A valine on one helix of the target lay where three side chains of the starting nanobody met: a phenylalanine, a tyrosine and an alanine. The target was an antitoxin Xre/MbcA/ParS-like toxin-binding domain-containing protein from an unclassified Sphingopyxis. None of these nanobodies was made or assayed, so every structure and outcome is a prediction.

Target sequence: MMETSSEAQSRVLSEAVARVAALWSIGDDMLGEILGIAGNRAADLRNGTFRLARPDPAFRAGQYLVRLFQELAVLIGDDRSVMAWLQTENMDLGGRPIDLVRTEGGSRELLSYVETRRHRPDSGGAK

Starting nanobody: QVQLQESGGGLVQAGGSLRLSCTTSGRTARVFAVSWFRQAPGEEREFVGAIYRLATGTDYADSVKGRFTISRDNAKNTFYLQMNSLKTEDTAVYYCAASLGFNVFIAEDVDYWGQGTQVTVSS

Predicted structure:
Amino acid sequence: MMETSSEAQSRVLSEAVARVAALWSIGDDMLGEILGIAGNRAADLRNGTFRLARPDPAFRAGQYLVRLFQELAVLIGDDRSVMAWLQTENMDLGGRPIDLVRTEGGSRELLSYVETRRHRPDSGGAK
Amino acid sequence: QVQLQESGGGLVQAGGSLRLSCTTSGRTARVFAVSWFRQAPGEEREFVGAIYRLATGTDYADSVKGRFTISRDNAKNTFYLQMNSLKTEDTAVYYCAASLGFNVFIAEDVDYWGQGTQVTVSS
Repeated sequence: MMETSSEAQSRVLSEAVARVAALWSIGDDMLGEILGIAGNRAADLRNGTFRLARPDPAFRAGQYLVRLFQELAVLIGDDRSVMAWLQTENMDLGGRPIDLVRTEGGSRELLSYVETRRHRPDSGGAK
Repeated sequence: QVQLQESGGGLVQAGGSLRLSCTTSGRTARVFAVSWFRQAPGEEREFVGAIYRLATGTDYADSVKGRFTISRDNAKNTFYLQMNSLKTEDTAVYYCAASLGFNVFIAEDVDYWGQGTQVTVSS
């Protein structure tokens, strides 16, 4: 077998993370902060020469980012609206959601917030 | 939730072709991947292939690579498994599966299953 399931998961997650970063206009330095890696490694991820792999904590950080993207697509809709929401001060979160994305703990908090509000779609960003 | 309905199974001679369909409905926006699995009598469910939302390409088990192709029709919310050059060992119940996460190769990590459709390949 030329590619293991672990190798396929690394490829797929890495491509998904790069895609999300492109759709949300996240630069290399910020992507590096989100993943806990250097900005030049984030650049390598985006061009396909570096892949996230277990047991690197960056792998789990990538999973959170992709899951957050999926949940926001359901809650808010189009990428432009999601980007605007991420950059707008949110009183429930005590800051801009995009700033929470910079850490794994903030990403978990943000994901929990979004999952809770998914059952009330007209309340996006409030409460 | 996500609902999956397979169709297109049946009896086919070895060397023949068959196309399975998987129609998806419900809260499909969170689906990361659609996969096909198969189960022969007395065996565990085995990964056949997957197609992804946020990544390019498809993945296939070695035993079907080059013979099977997964495609999608977003307008119909339908995924297809085109099976060519069928062999008697391809005989199984084929399941469509949806995963919210990216770990699509292990049956235990699948989030939603279809009912299955029988494919029987005769010599």

Residues are numbered sequentially along each chain, without an antibody numbering scheme. The valine, V12, formed a nonpolar patch with target A16, V66 and F69, bordered by the charged R11, E15 and R67. The binder met this largely helical site with all three of its binding loops, CDR1, CDR2 and CDR3.

Trial 1 made the edits R30S and N103D in the starting binder. In CDR1, R30 had touched target V74 and formed a salt bridge with E71, but lay near the positive R67 and R118. In CDR3, N103 had hydrogen-bonded to target Q9. The pair was favored by the calculation and became the running best. S30 kept a backbone hydrogen bond to target Q70, D103 still bonded to Q9, and binder R27 now reached V74. Relief of charge repulsion may have outweighed the lost salt bridge, although neither edit was isolated.

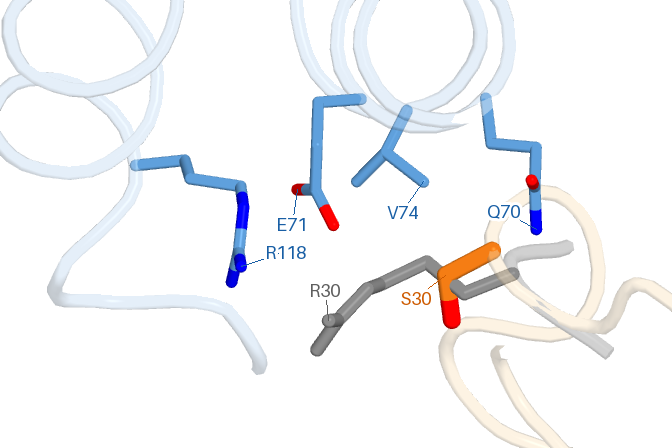
R30S near target Q70, E71, V74 and R118, with the old side chain gray, the new one orange and target residues blue. Dashes in these pictures mark polar contacts in a single prediction; the description keeps to bonds found in a majority of the models.

Trial 2 introduced L54Y in CDR2, where the leucine had rested against target A16 and F69. The variant ranked worse. Tyrosine kept both partners and added target Q70, while binder T56 gained a backbone hydrogen bond to target R11 and binder A29 lost contact with target A73. The larger, more polar ring may have shifted how the loops sat.

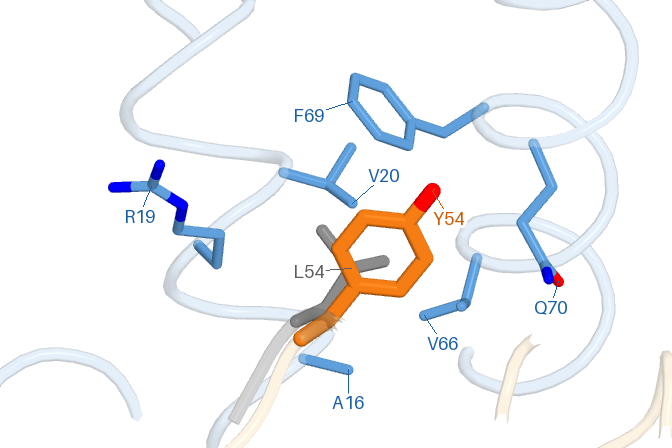
L54Y among target A16, F69 and Q70.

Trial 3 combined S30T with A55H. S30 had made the backbone bond to target Q70, and A55 in CDR2 had nestled against target V12 and E15. This design came out far behind in the prediction, and no reliable complex emerged. Crowding by the histidine ring was plausible, but this trial alone could not separate the edits.

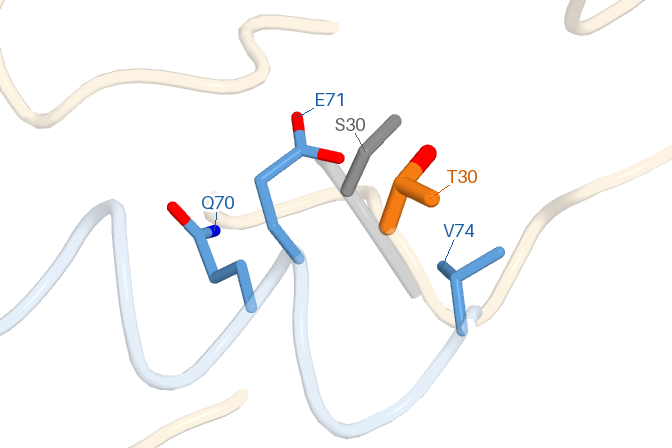
S30T beside target Q70, E71 and V74.

Trial 4 placed two rings in CDR1, R27Y and S30H. R27 had touched target V74 near the like-charged R118, and S30 had bonded to target Q70. The modelled interaction got weaker. Y27 only grazed target A73, while H30 kept the backbone bond and took up contact with V74. Any benefit from removing a positive charge was apparently outweighed by a poorer fit of one or both rings.

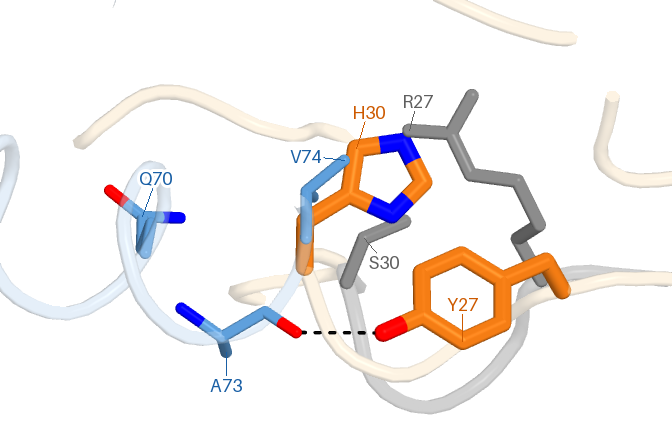
R27Y and S30H near target Q70, A73 and V74, with the old binder laid onto the new pose.

Trial 5 paired T56S in CDR2 with F105S in CDR3. T56 had hydrogen-bonded to target E15 through both backbone and side chain, and F105 had lain against target S5 and A8. The ranking was essentially unchanged, and neither edit was kept. S56 preserved both bonds and added a backbone bond to target R11, whereas S105 merely brushed target M1. Either the phenyl ring contributed little or the two edits offset each other.

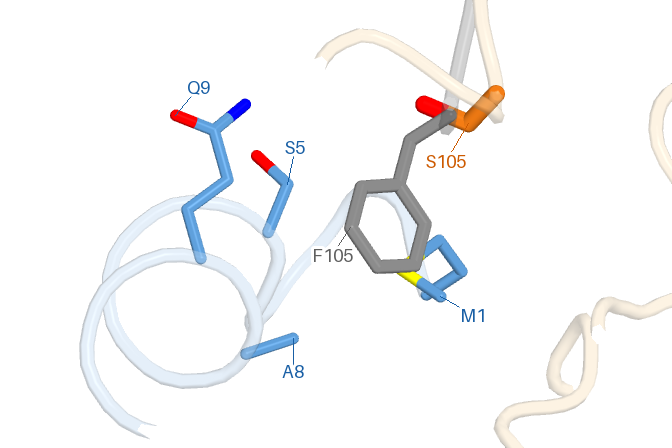
F105S with target M1, S5, A8 and Q9.

Trial 6 made V31I at a CDR1 residue that had only skimmed target Q70. The calculation showed no real preference, and valine stayed. Isoleucine made the same marginal contact, so its extra carbon probably found little surface to bury.

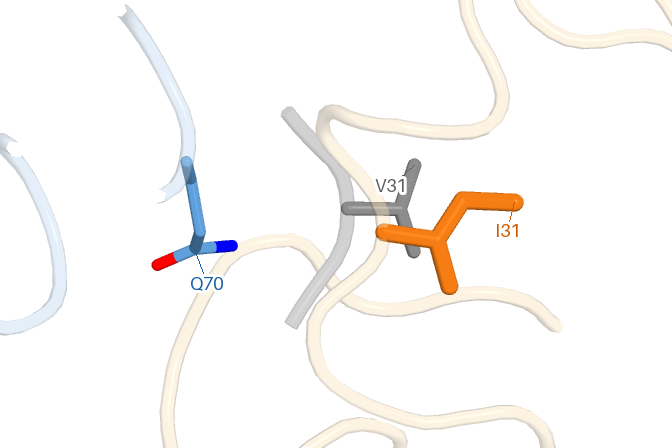
V31I next to target Q70.

Trial 7 lengthened an acidic side chain with D103E, where aspartate had hydrogen-bonded to target Q9. The variant ranked about level with the running best and was not carried forward. Glutamate gave up that bond for a salt bridge with target R54, which suggested an exchange of polar contacts of similar worth.

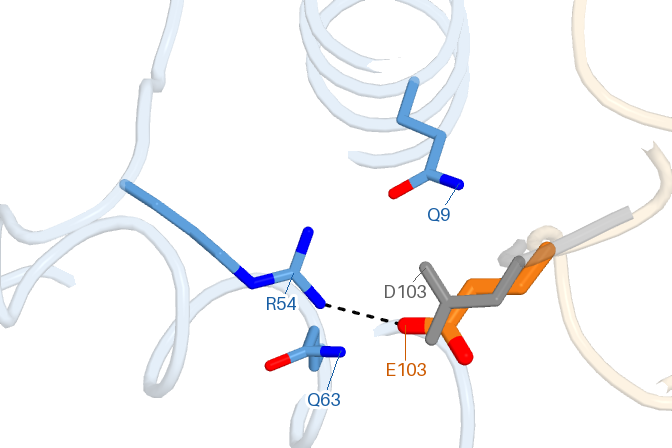
D103E among target Q9, R54 and Q63.

Trial 8 applied A55H alone, replacing the methyl group that had sat against target V12 and E15. It was strongly disfavored by the calculation, which could not place the binder with confidence. Histidine here was therefore enough to produce a loss like that in trial 3, probably because the loop lay too close to the helix to admit a ring.

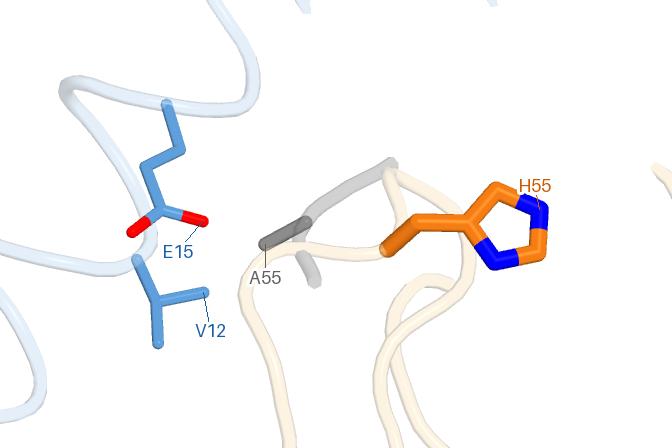
A55H beside target V12 and E15, with the variant laid onto the earlier design's pose.

Trial 9 joined F32T to A55R. F32 in CDR1 had spanned target V12, A16, V66 and Q70, while A55 had touched V12 and E15. The design ranked far worse and gave no trustworthy arrangement of the two chains. Threonine may have left the nonpolar patch uncovered, and arginine, though opposite in charge to E15, may have lacked room.

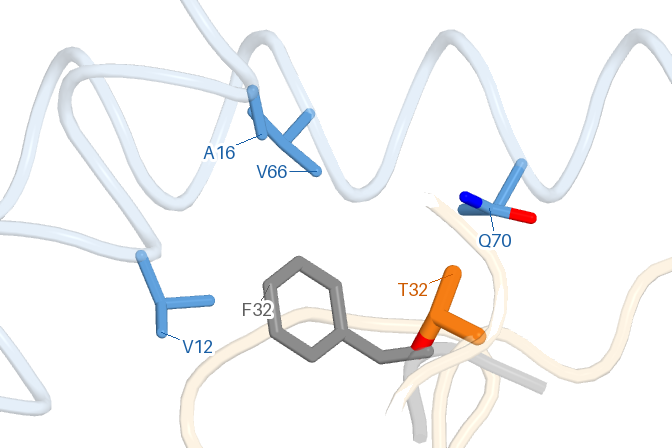
F32T facing target V12, A16, V66 and Q70.

Trial 10 removed two side chains with A55G and D103G, the first from beside target V12 and E15 and the second from its bond with target Q9. The modelled interaction got much weaker, with no dependable structure to inspect. Glycine both removes contacts and loosens a backbone, and either effect, in either loop, could have been responsible.

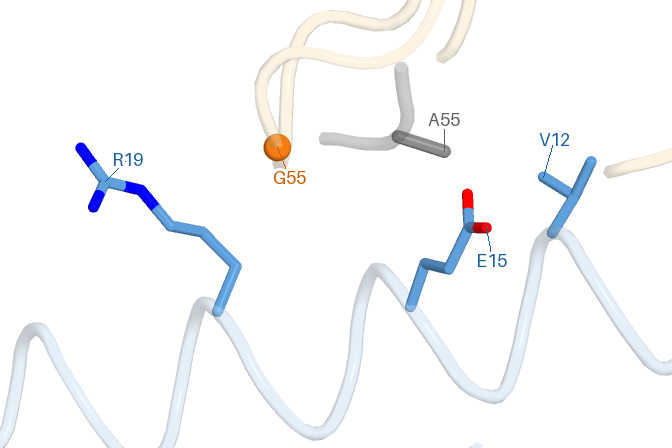
A55G near target V12, E15 and R19.

Trial 11 made L54N and D59W in CDR2. L54 had covered target A16 and F69, and D59 had formed a salt bridge with target R11 close to the negative E3. The pair fell far behind in the prediction, and its binding geometry was unresolved. A polar amide facing a nonpolar patch and a bulky indole replacing a charge partner were both plausible costs.

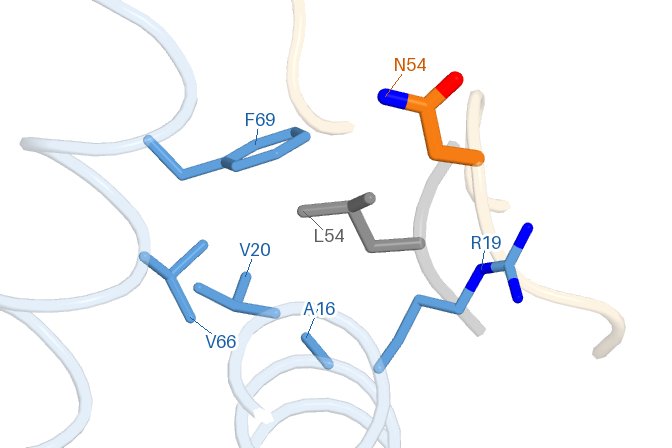
L54N near target A16, V20 and F69, with the variant laid onto the earlier design's pose.

Trial 12 applied S30T by itself, at the serine whose backbone had bonded to target Q70. It ranked worse. Threonine retained the bond and added contact with target V74, so no lost contact explained the result. Arginine and histidine here had also touched V74 in designs ranked below their serine counterparts, hinting that extra bulk at this spot was unhelpful.

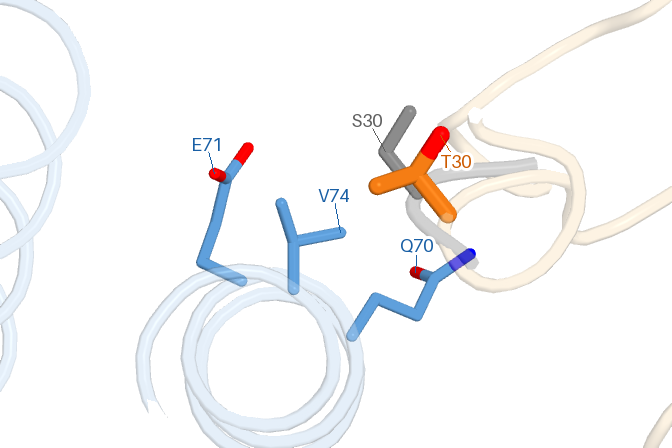
S30T with target Q70, E71 and V74.

Trial 13 combined R27M with Y52L. R27 had lain on target V74 near R118, and Y52 in CDR2 had pressed against target V12. The calculation heavily disfavored the variant and found no convincing placement for it. Because methionine removed a possible repulsion, loss of the aromatic ring seemed the likelier cause, though the pair could not establish that.

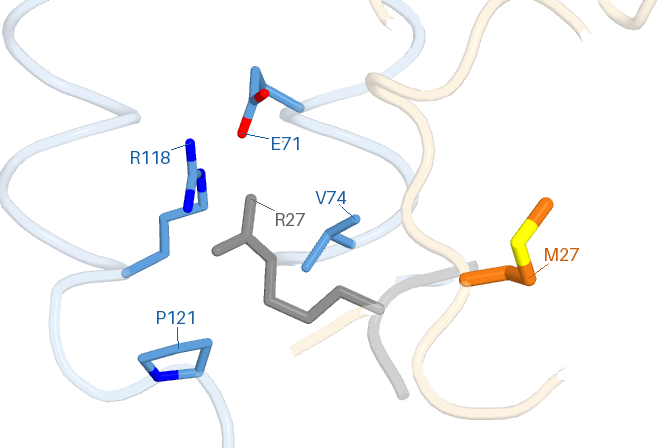
R27M near target E71, V74 and R118, with the variant laid onto the earlier design's pose.

Trial 14 enlarged two alanines with A29V and A55I. A29 in CDR1 had touched target A73 and V74, and A55 had touched target V12 and E15. The design came out behind in the prediction. V29 kept only V74, while I55 added target A16. Elsewhere, binder R27 lost V74, binder L54 lost A16, and binder T56 lost its backbone bond to E15. The branched side chains may have propped their neighbors away from the target.

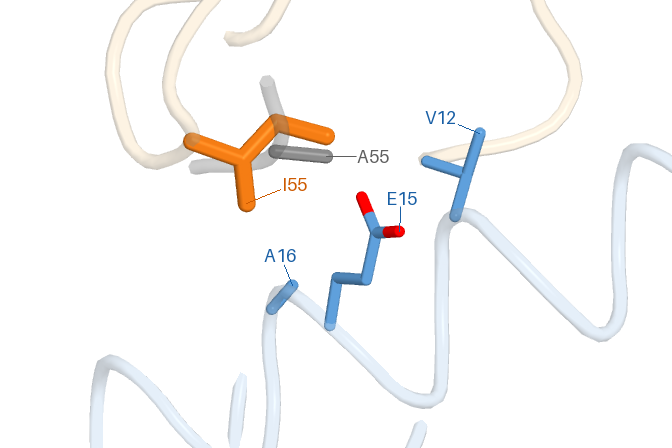
A55I against target V12, E15 and A16.

Trial 15 made Y52L alone, at the tyrosine that had rested on target V12. The variant ranked far worse, and its contacts could not be modelled reliably. This edit was thus sufficient for a loss like that in trial 13. Leucine is also hydrophobic, so the reach or flat shape of tyrosine probably mattered.

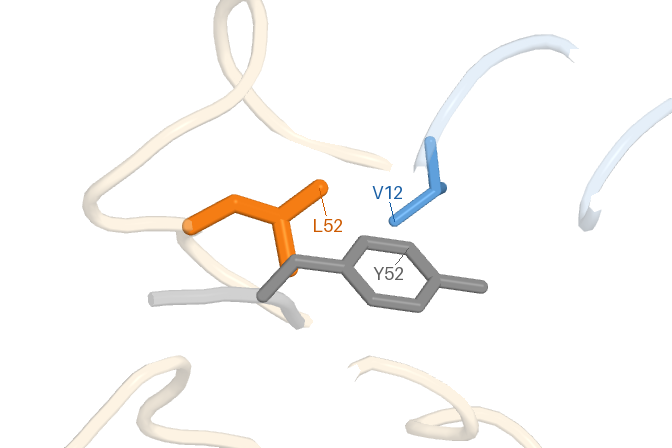
Y52L beside target V12.

Trial 16 paired D59E with F102R. D59 had formed the salt bridge to target R11, and F102 in CDR3 had lain against target Q9 and Q63. The modelled interaction became far weaker, leaving the binder's position uncertain. Glutamate kept the charge but may have misplaced it, while arginine may have brought an unwelcome positive charge near target R54 and R67.

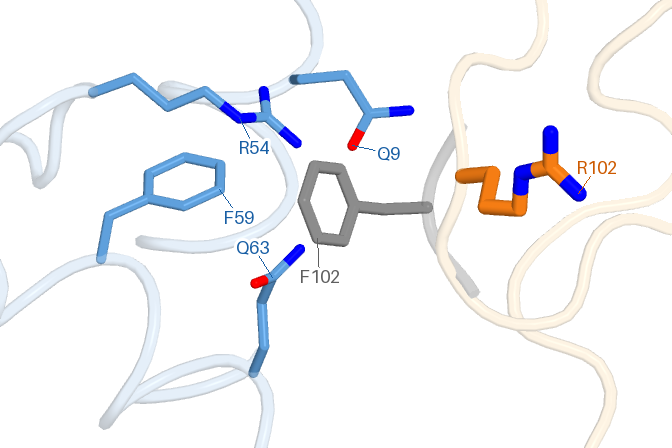
F102R among target Q9, R54, F59 and Q63.

Trial 17 enlarged two aromatic rings with F32W and F102W. F32 had contacted target V12, A16, V66 and Q70, and F102 had contacted target Q9 and Q63. The pair came out ahead in the prediction and became the running best. W32 covered target V12, L13, A16 and V66, and W102 covered target Q63, V66 and R67. Binder R27 lost its contact with V74, and binder D103 its bond to Q9. Broader packing across the two helices probably repaid those losses, but neither tryptophan could be credited alone.

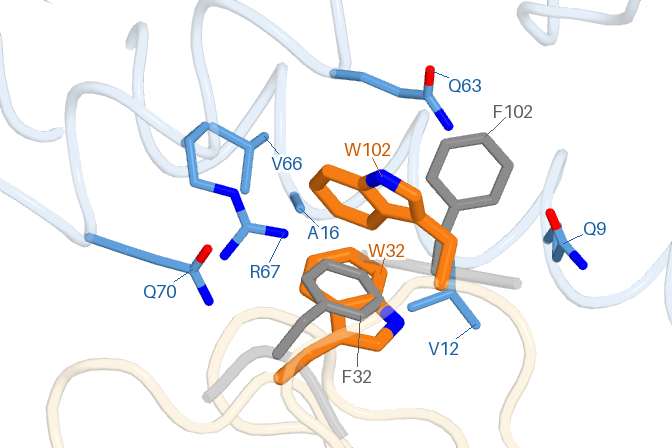
F32W and F102W with target V12, A16, Q63, V66 and R67.

Trial 18 introduced G57S in CDR2, where glycine had scarcely reached target R11 and E15. The modelled interaction got stronger, and the edit joined the running best. Serine hydrogen-bonded to both residues, lay against R11 and added a backbone bond to E15, although binder A55 lost contact with target V12. A small hydroxyl side chain apparently suited this charged edge, supplying bonds with little added bulk.

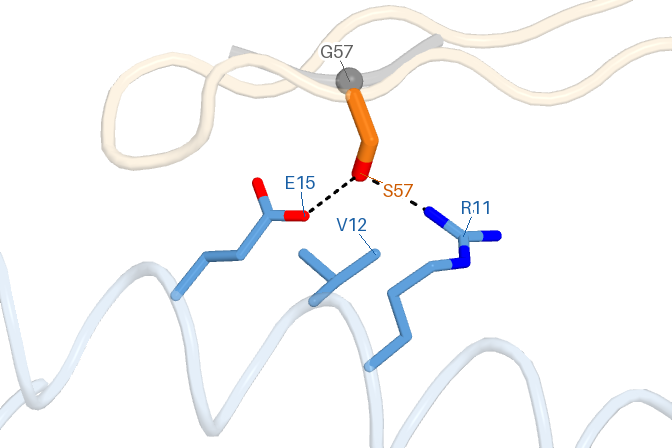
G57S beside target R11, V12 and E15.

The best design overall carried R30S, F32W, G57S, F102W and N103D. It ranked far better than the start, and its interface was predicted with confidence.

Final nanobody: QVQLQESGGGLVQAGGSLRLSCTTSGRTASVWAVSWFRQAPGEEREFVGAIYRLATSTDYADSVKGRFTISRDNAKNTFYLQMNSLKTEDTAVYYCAASLGWDVFIAEDVDYWGQGTQVTVSS

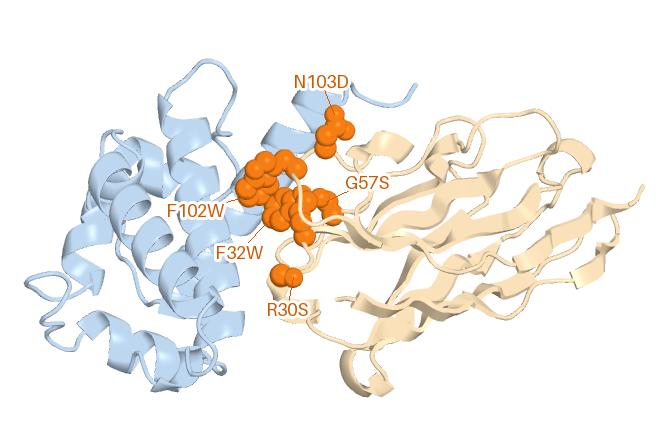
The whole final complex, with the target pale blue, the binder pale orange and side chains that differ from the start as orange spheres.

The predictions favored a binder that covered the target's nonpolar patch with broad side chains: tryptophans at 32 and 102, judged as a pair, tyrosine at 52 against target V12, and leucine at 54 against target A16 and F69. At the charged edge they favored small hydroxyl residues at binder positions 56 and 57, bonding to target E15 and R11. Binder D59 kept its salt bridge with R11, though it was never varied alone. Alanine at 55 and serine at 30 were the preferred small residues, while positions 31, 103 and 105 appeared more tolerant.

The clearest edits to avoid were histidine at 55 and leucine at 52, followed by tyrosine at 54 and threonine at 30. Designs with glycine, isoleucine or arginine at 55, or with polar replacements at 32, 54 or 102, were also disfavored, always alongside a second edit. Added contact alone did not ensure a better prediction: the calculation favored large rings over the helices and small side chains where the loops ran close to the target.